Researcher: The target is a Dabb family protein from Chitinophagaceae, possibly just one domain of it. The site is a mostly helical face, rich in lysines, with a hydrophobic patch bordered by a strand and loops.

The target sequence is MKKTAYIFSLFASIVFANNLSAQTGSPLHLLRHIVIITFKTDSSGDSIKALDDTYTALSKSSLVKDFELGVNVSARDTALVKHVYVTTFASKDDMKGYSKNPEYARLFKLSLPIADDVTVVDYWVNK

The starting design, a 64-residue minibinder, is MTKEELAALEKELVAEFASILAEYNKAIANDDDDDDDDAWFSIIDRLERVSKKIFKAGPKPVVD

A model of the two together, with the target as the first chain:
């Protein structure tokens, strides 16, 4: 009964989430955006830092609820450097607005010469 | 069809990246409000996909 109502509501949100963005203040609907970048062996520390600094600058946007930068400590897959960027949004509309920041496009430009692989994971977090 | 063809492919992919980035910039310049979310995220998805192809077209890191 309550679960059936939630399923219907979630389906409506998925179909046109932009129309339901007025509900973005709910703490129960956080969007976690994870980017995992494995860097090429010849990538300079300065180039990697420039990318990290750009992510950090973007994280100061009022649209970002939380940001965490991780440096992988598991070196099982060779000596490749791997960073994890975890950005949390209150809604998909907030993630859309974040992606329209001019500095967001800079992430793609900075990663092109230095990334060996990029994995992106998005998921909803209940609180 | 190895080195020369891989270099040509990378050059093509970089040109495709630049074209999609131009679409990104045009969409921002024309954005009055909330345009179609599907169209916007399609641009982002295409930018991500071409970037991944560029990563794979370049030389693999040498592992010692």
């Amino acid at each position: 009964m309550k679960k059936t109502a939630y399923i219907f509501s979630l389906f409506a949100s998925i179909v046109f989430a932009n129309n339901l963005s007025a509900q973005t203040g709910s703490p129960l609907h956080l969007l976690r955006h994870i980017v995992i970048i494995t860097f090429k062996t010849d990538s300079s520390g300065d180039s990697i830092k420039a990318l990290d600094d750009t992510y950090t600058a973007l994280s100061k946007s009022s649209l970002v609820k939380d940001f965490e930068l991780g440096v992988n400590v598991s070196a099982r897959d060779t000596a490749l450097v791997k960073h994890v960027y975890v950005t949390t949004f209150a809604s998909k509309d907030d993630m859309k607005g974040y992606s329209k920041n001019p500095e967001y496009a800079r992430l793609f430009k900075l990663s092109l010469p230095i990334a060996d692989d990029v994995t992106v994971v998005d998921y909803w977090v209940n609180k | 069809m190895t080195k020369e063809e891989l270099a040509a492919l990378e050059k093509e992919l970089v040109a495709e990246f630049a074209s999609i980035l131009a679409e990104y910039n045009k969409a921002i310049a024309n954005d009055d409000d909330d345009d179609d979310d599907d169209a916007w995220f399609s641009i982002i998805d295409r930018l991500e996909r071409v970037s991944k192809k560029i990563f794979k077209a370049g030389p693999k890191p040498v592992v010692d």

Modeller: Every structure and every effect on binding discussed here is computed, not measured. Each variant is built from the best design so far, the incumbent, and compared with it.

Researcher: Is binding better after p.Tyr24Arg in the binder's first helix, or not?

Modeller: Better, yes, as predicted. Tyr24 hydrogen-bonds to the backbone of target Ser99 and Asn101 and rests against Tyr104 and Ala105. Arginine gives up that packing but keeps both bonds, adds another to the backbone of target Lys100, and lies along that residue. Binder Ile44 also meets target Tyr104. Arginine's several donors probably suit the carbonyls exposed where the target helix ends. This variant becomes the incumbent.

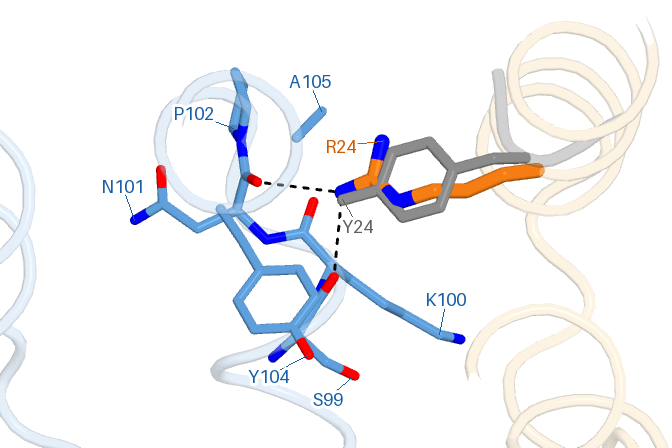
The p.Tyr24Arg mutation beside target Ser99, Lys100, Asn101 and Tyr104, with the old side chain gray, the new one orange and target residues blue. These views use one predicted model apiece and draw its polar contacts as dashes; the text goes by what most predictions agree on, which may be fewer bonds.

Researcher: Verdict on p.Asp32Gly, in the loop between the binder's helices?

Modeller: Neutral, by prediction. Neither aspartate nor glycine makes lasting contact with the target, so there appears to be little to gain or lose. The incumbent stays.

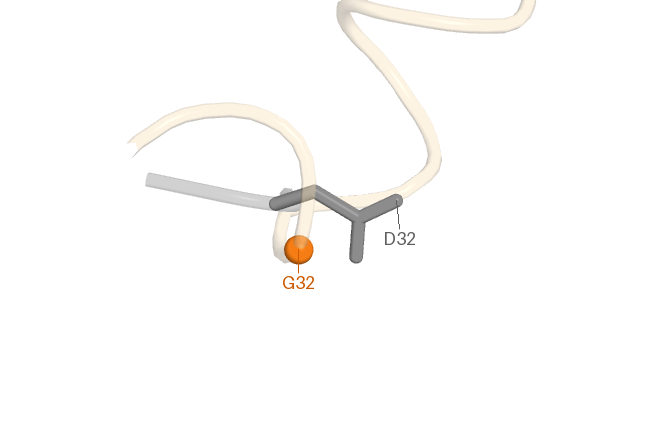
The p.Asp32Gly mutation, with no target residue near enough to draw.

Researcher: Would you be able to tell me whether p.Trp40Phe, in the second helix, damages the interface?

Modeller: Yes, predicted binding suffers badly. Binder Trp40 lies against target Lys96, Ser99 and Lys100 and hydrogen-bonds to Ser99. With phenylalanine, the binder has no reliable placement on the target. The smaller ring offers less surface to the lysine stems and cannot make that bond, and either loss could matter. Trp40 stays.

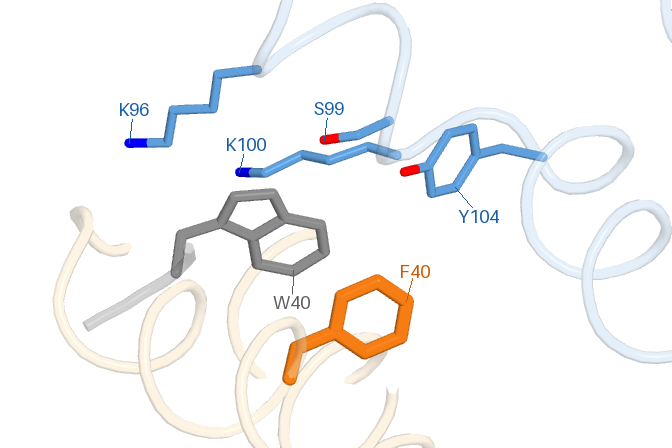
The p.Trp40Phe mutation, overlaid on the earlier pose, with target Lys96, Ser99, Lys100 and Tyr104.

Researcher: Indicate whether p.Phe41Trp with p.Leu47Met, both in the second helix, raises, lowers or preserves binding.

Modeller: The pair raises it in the predictions. Phe41 sits against target Lys92, Met95 and Lys96, while tryptophan covers Met95, Lys96 and Ser99. Methionine meets target Phe108 as leucine does, and binder Phe17 loses touch with target Lys109. A broader ring or a more adaptable chain might improve the fit, but the credit cannot be divided. Both mutations enter the incumbent.

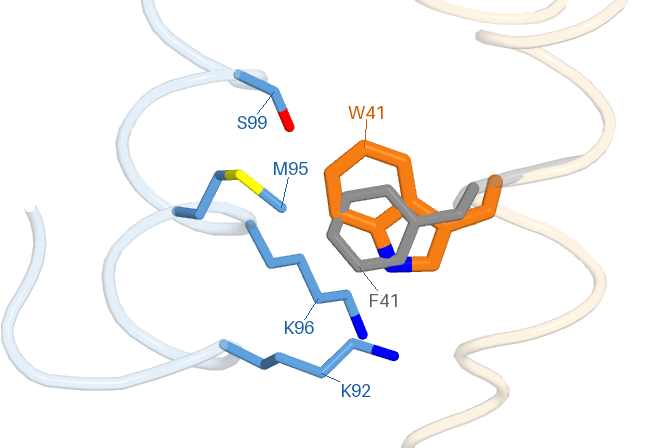
The p.Phe41Trp mutation with target Lys92, Met95, Lys96 and Ser99.

Researcher: Is binding better after p.Met47Ala, or not?

Modeller: Not. It's predicted to be far worse. Alanine still touches target Phe108, so the contact partner alone doesn't explain the drop. Presumably a methyl group covers much less of the ring and leaves space that methionine fills. Met47 is kept.

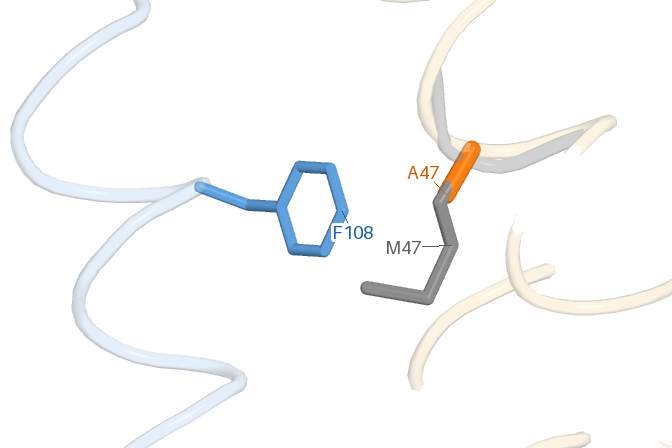
The p.Met47Ala mutation beside target Phe108.

Researcher: Verdict on p.Phe55Gln, toward the end of the second helix?

Modeller: Detrimental, in the model. Phe55 nestles against target Leu112, Ala115, Asp116 and Val118, and its backbone hydrogen-bonds to target Lys40. Glutamine only grazes Ser111, Leu112, Ala115 and Val118, and binder Arg24 stops packing against target Lys100. A polar amide seems a poor substitute for a ring on this largely hydrophobic patch. Phe55 stays.

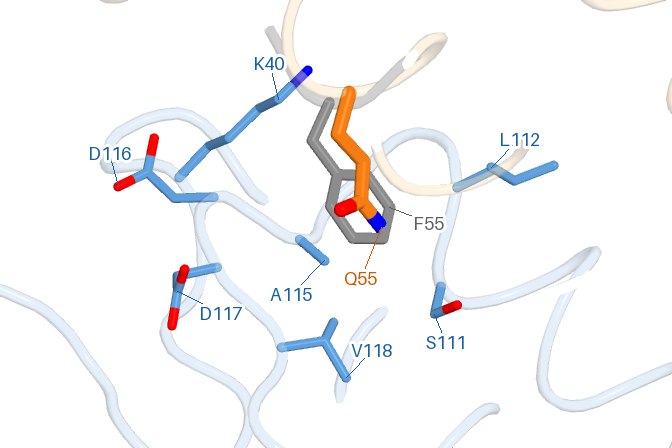
The p.Phe55Gln mutation with target Lys40, Leu112, Ala115, Asp116 and Val118.

Researcher: Does p.Arg24Pro combined with p.Glu48Ala damage the interface?

Modeller: Yes, binding likely suffers severely, and the model finds no dependable pose. Proline cannot supply Arg24's hydrogen bonds to the target backbone and may distort the first helix. In the second helix, alanine removes most of the side chain that Glu48 lays against target Phe108. Either could contribute, and neither is adopted.

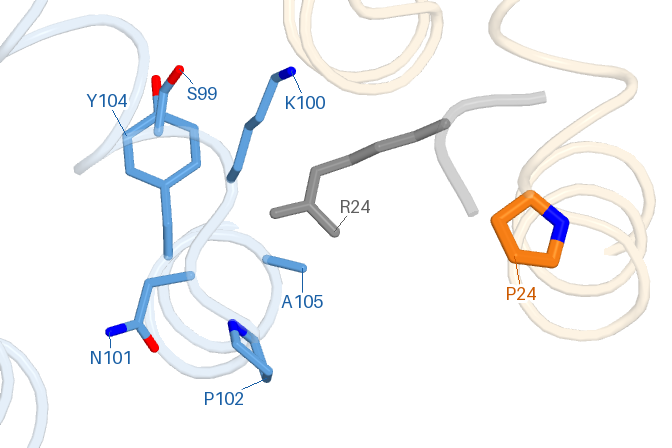
The p.Arg24Pro mutation, overlaid on the earlier pose, near target Ser99, Lys100 and Asn101.

Researcher: Does p.Trp40Tyr raise, lower or preserve binding?

Modeller: It lowers predicted binding sharply. Tyrosine keeps the packing on target Lys96, Ser99 and Lys100 and the hydrogen bond to Ser99, even adding one to that residue's backbone. Binder Trp41 loses its contact with Ser99, but the contacts hardly explain so large a fall. Since phenylalanine also fares badly, I infer that the size and shape of the indole matter beyond its ability to hydrogen-bond. The incumbent keeps Trp40.

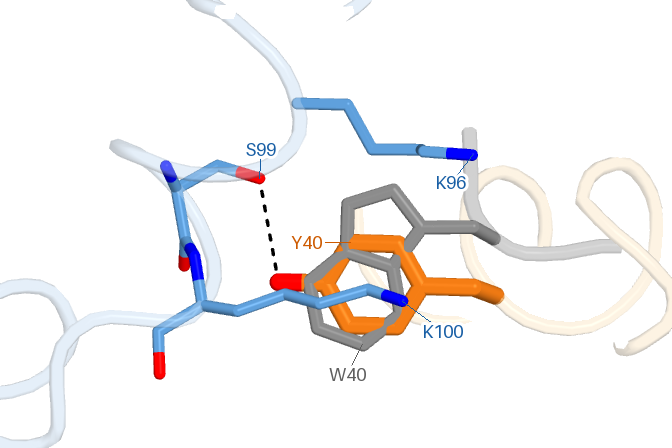
The p.Trp40Tyr mutation with target Lys96, Ser99 and Lys100.

Researcher: Is binding better after p.Arg24Glu with p.Val62Ile, or not?

Modeller: Not. The prediction is much worse, with no trustworthy pose. Glutamate might look suited to a lysine-rich face, but Arg24 bonds to the target's backbone, and a carboxylate cannot donate to carbonyls. Val62, in the binder's tail, has no lasting target contact, so position 24 is the likelier cause, though it isn't isolated. Both are dropped.

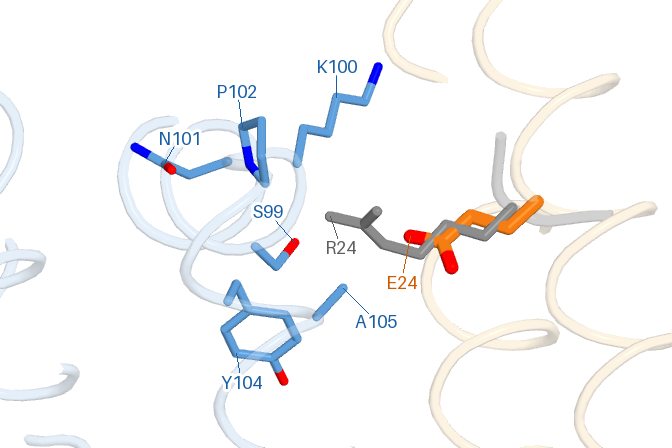
The p.Arg24Glu mutation, overlaid on the earlier pose, near target Ser99, Lys100 and Asn101.

Researcher: Verdict on p.Asp36Trp together with p.Trp41Asp?

Modeller: Strongly detrimental, as computed, and the binder's placement becomes uncertain. In the incumbent, loop residue Asp36 just brushes target Lys96, while Trp41 covers target Met95, Lys96 and Ser99. Aspartate at 41 replaces a broad ring with a small charged group, which probably ruins that packing. Added bulk at 36 may do its own harm. The incumbent stands.

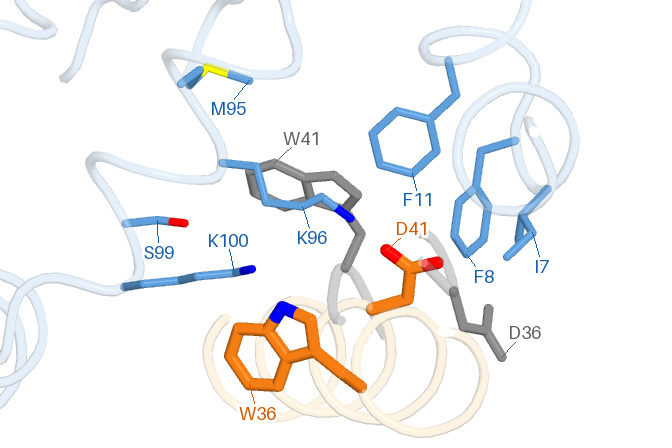
The p.Trp41Asp and p.Asp36Trp mutations with target Ile7, Phe8, Phe11, Met95, Lys96, Ser99 and Lys100.

Researcher: Would you be able to tell me whether p.Lys60Arg, in the binder's tail, damages the interface?

Modeller: No, binding likely holds about level. The positive charge is conserved, and neither side chain engages the target consistently in this design. With no predicted gain, Lys60 remains.

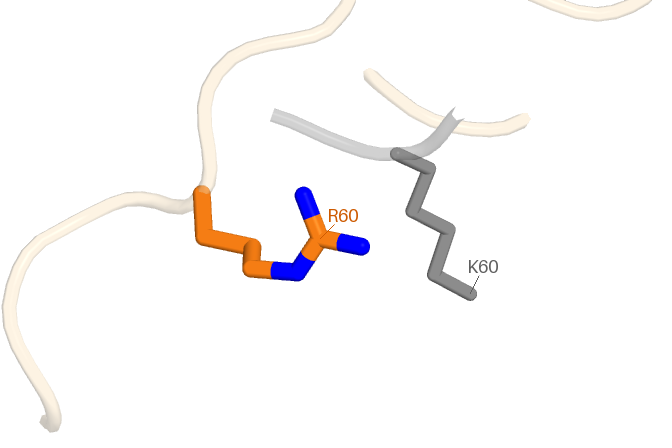
The p.Lys60Arg mutation, with the old binder overlaid on the new pose and no target residue near enough to draw.

Researcher: Indicate whether p.Ile44Phe, in the second helix, raises, lowers or preserves binding.

Modeller: It lowers it greatly, the model says. Ile44 only skims target Tyr104, whereas phenylalanine presses against Ser99, Tyr104 and Phe108. Binder Asp34 gains a salt bridge to target Lys100, while binder Glu48 loses Phe108. The added contacts don't account for the result, although the ring may crowd a space better suited to isoleucine. Ile44 stays.

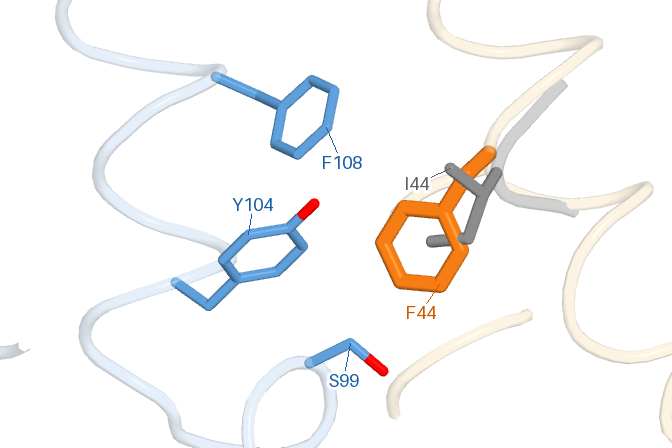
The p.Ile44Phe mutation with target Ser99, Tyr104 and Phe108, the old binder overlaid on the new pose.

Researcher: Is binding better after p.Met47Trp with p.Ser51Val, both in the second helix, or not?

Modeller: Not. It's expected to be far worse. Tryptophan reaches beyond target Phe108 to Val35, Ile37, Ser111, Leu112 and Val118, and hydrogen-bonds to Ser111. Where serine lightly touches target Phe108 and Leu112, valine sits against Ala115 through Val118. The whole binder shifts, and its Arg24 keeps hold of target Ser99 but loses Lys100 and Asn101. The extra bulk plausibly buys local packing at the cost of those backbone bonds, though neither mutation can be blamed alone. Neither is kept.

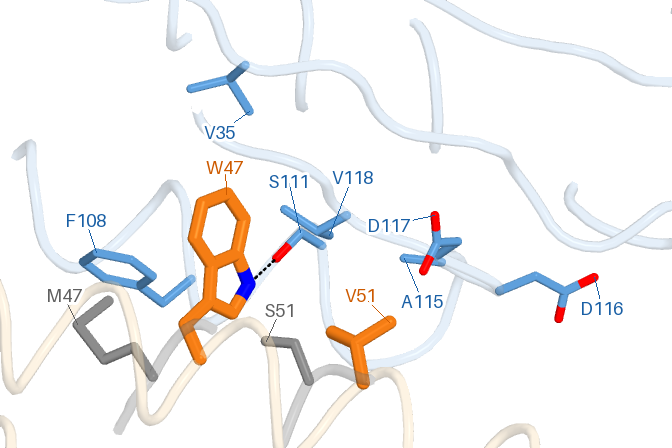
The p.Met47Trp and p.Ser51Val mutations with target Val35, Phe108, Ser111 and Ala115 through Val118, the old binder overlaid on the new pose.

Researcher: Verdict on p.Arg24Gly?

Modeller: Heavily detrimental in the predictions, with no convincing pose. Glycine removes the side chain that bonds to the backbone of target Ser99, Lys100 and Asn101, and may also loosen the binder's helix. This single mutation shows that altering position 24 is enough to undo the modelled interface. Arg24 stays.

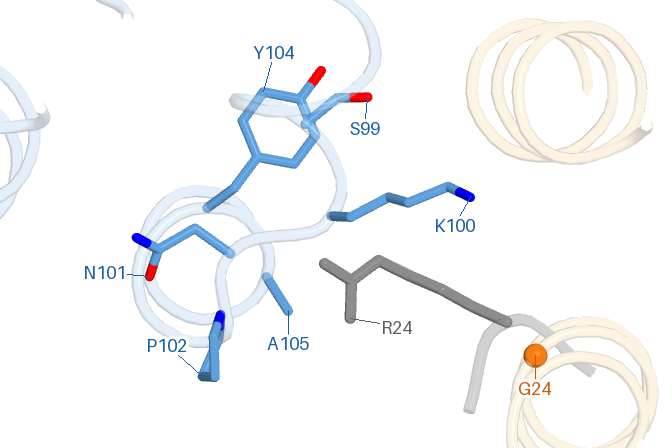
The p.Arg24Gly mutation, overlaid on the earlier pose, near target Ser99, Lys100 and Asn101.

Researcher: Does p.Trp41Leu damage the interface?

Modeller: Yes, binding likely suffers a great deal. Trp41 spans target Met95, Lys96 and Ser99, but leucine keeps no consistent contact, and binder Trp40 also stops packing against Ser99. Hydrophobicity alone appears insufficient. Phenylalanine and tryptophan both reach the target from here, which suggests a need for a large, flat ring. Trp41 is retained.

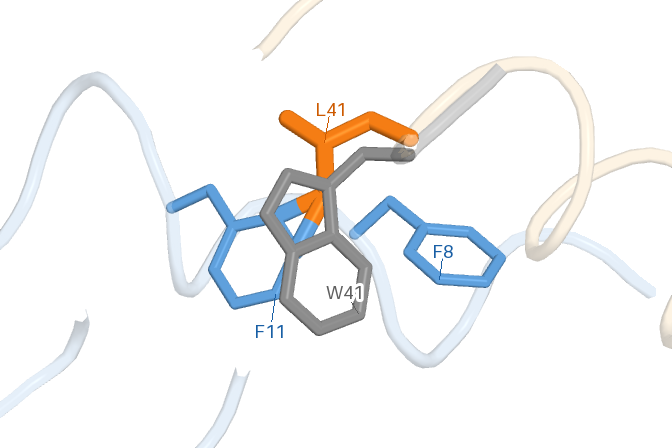
The p.Trp41Leu mutation with target Phe8 and Phe11, the old binder overlaid on the new pose.

Researcher: Does p.Arg24Glu with p.Lys52Val raise, lower or preserve binding?

Modeller: It lowers computed binding steeply, leaving no well-defined pose. Glutamate again lacks Arg24's donors. Valine also cannot make the hydrogen bond that Lys52, in the second helix, offers the backbone of target Val118. Both variants carrying Glu24 fare badly, which casts suspicion on it and leaves the cost of valine unknown. The incumbent is unchanged.

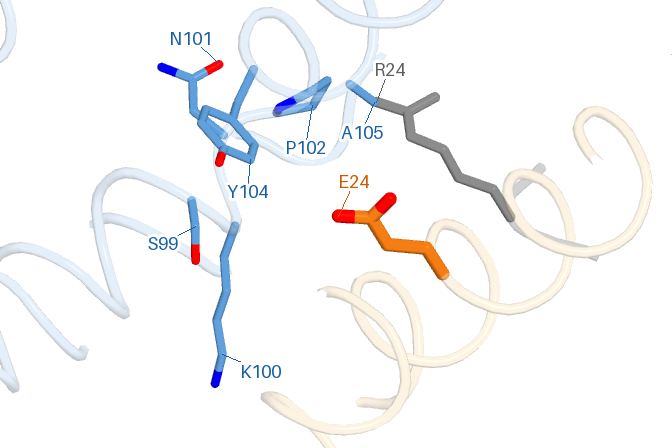
The p.Arg24Glu mutation near target Ser99, Lys100, Asn101 and Tyr104.

Researcher: Is binding better after p.Pro59Leu, in the tail, or not?

Modeller: Better, yes, and by a large predicted margin. Leucine itself does little, brushing target Lys40 as proline does and also grazing Leu112. The larger change is next door, where binder Lys60 now lies against target Lys40 and Pro113 and forms a salt bridge with Asp42. Removing proline's backbone constraint probably lets the tail settle onto the target. This variant becomes the incumbent.

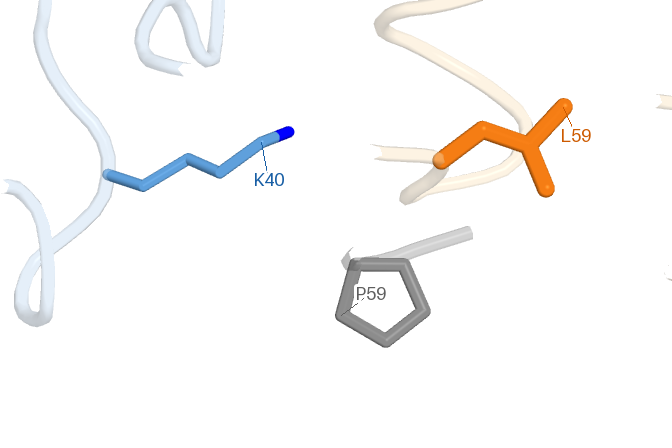
The p.Pro59Leu mutation beside target Lys40.

Researcher: Verdict on p.Lys60Val?

Modeller: Detrimental, by prediction. Valine keeps the contact with target Pro113 but loses the packing on Lys40 and the salt bridge to Asp42. With the tail now engaged, length and positive charge seem useful here. The earlier neutral arginine swap keeps both, and comes from a design where this position is unengaged. Lys60 stays.

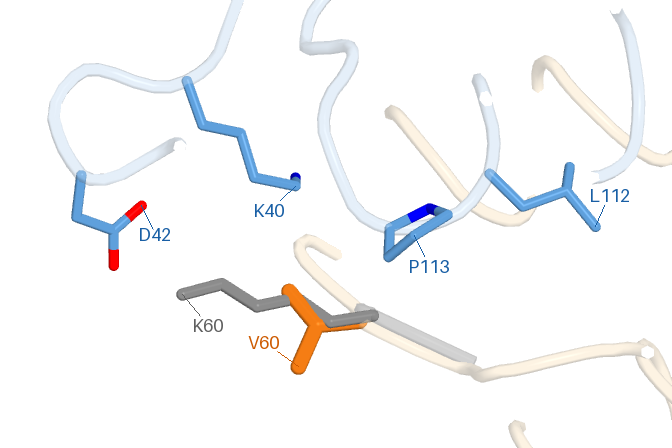
The p.Lys60Val mutation with target Lys40, Asp42, Leu112 and Pro113.

Researcher: Which design is best overall?

Modeller: The one carrying p.Tyr24Arg, p.Phe41Trp, p.Leu47Met and p.Pro59Leu. It is predicted to bind far better than the start, with a confidently modelled interface.

Its sequence is MTKEELAALEKELVAEFASILAERNKAIANDDDDDDDDAWWSIIDRMERVSKKIFKAGLKPVVD

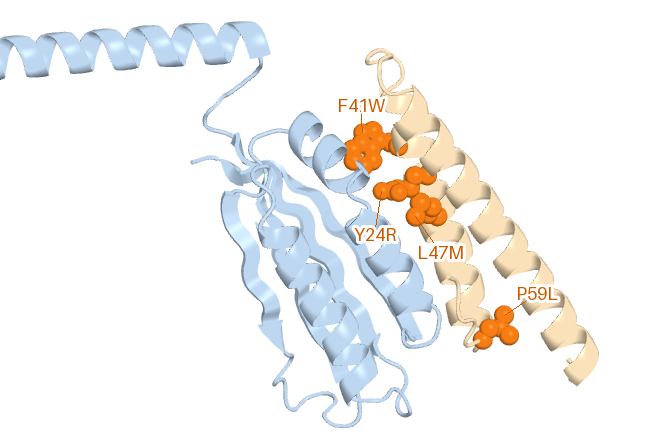
The final complex, with the target pale blue, the binder pale orange and side chains that differ from the start as orange spheres.

Researcher: What does this target want from a binder?

Modeller: The predictions favor arginine at binder position 24, donating hydrogen bonds to the backbone of target Ser99 through Asn101. They favor tryptophan at 40 and a large aromatic at 41, spread over the target helix from Lys92 to Lys100. Binder Asp31 and Asp37 pair with target Lys100 and Lys96, though their contributions are untested.

On the hydrophobic patch, they favor a medium-sized nonpolar chain such as methionine at binder position 47, against target Phe108, and phenylalanine at 55, against target Leu112, Ala115 and Val118. In the tail, leucine at 59 accompanies a Lys60 that reaches target Asp42.

They disfavor smaller side chains at 40 and 41, alanine at 47, glutamine at 55, valine at 60, and the loss of hydrogen-bond donors at 24. Extra bulk at 44, or at 47 and 51 together, is also best avoided, since it adds contacts yet weakens predicted binding.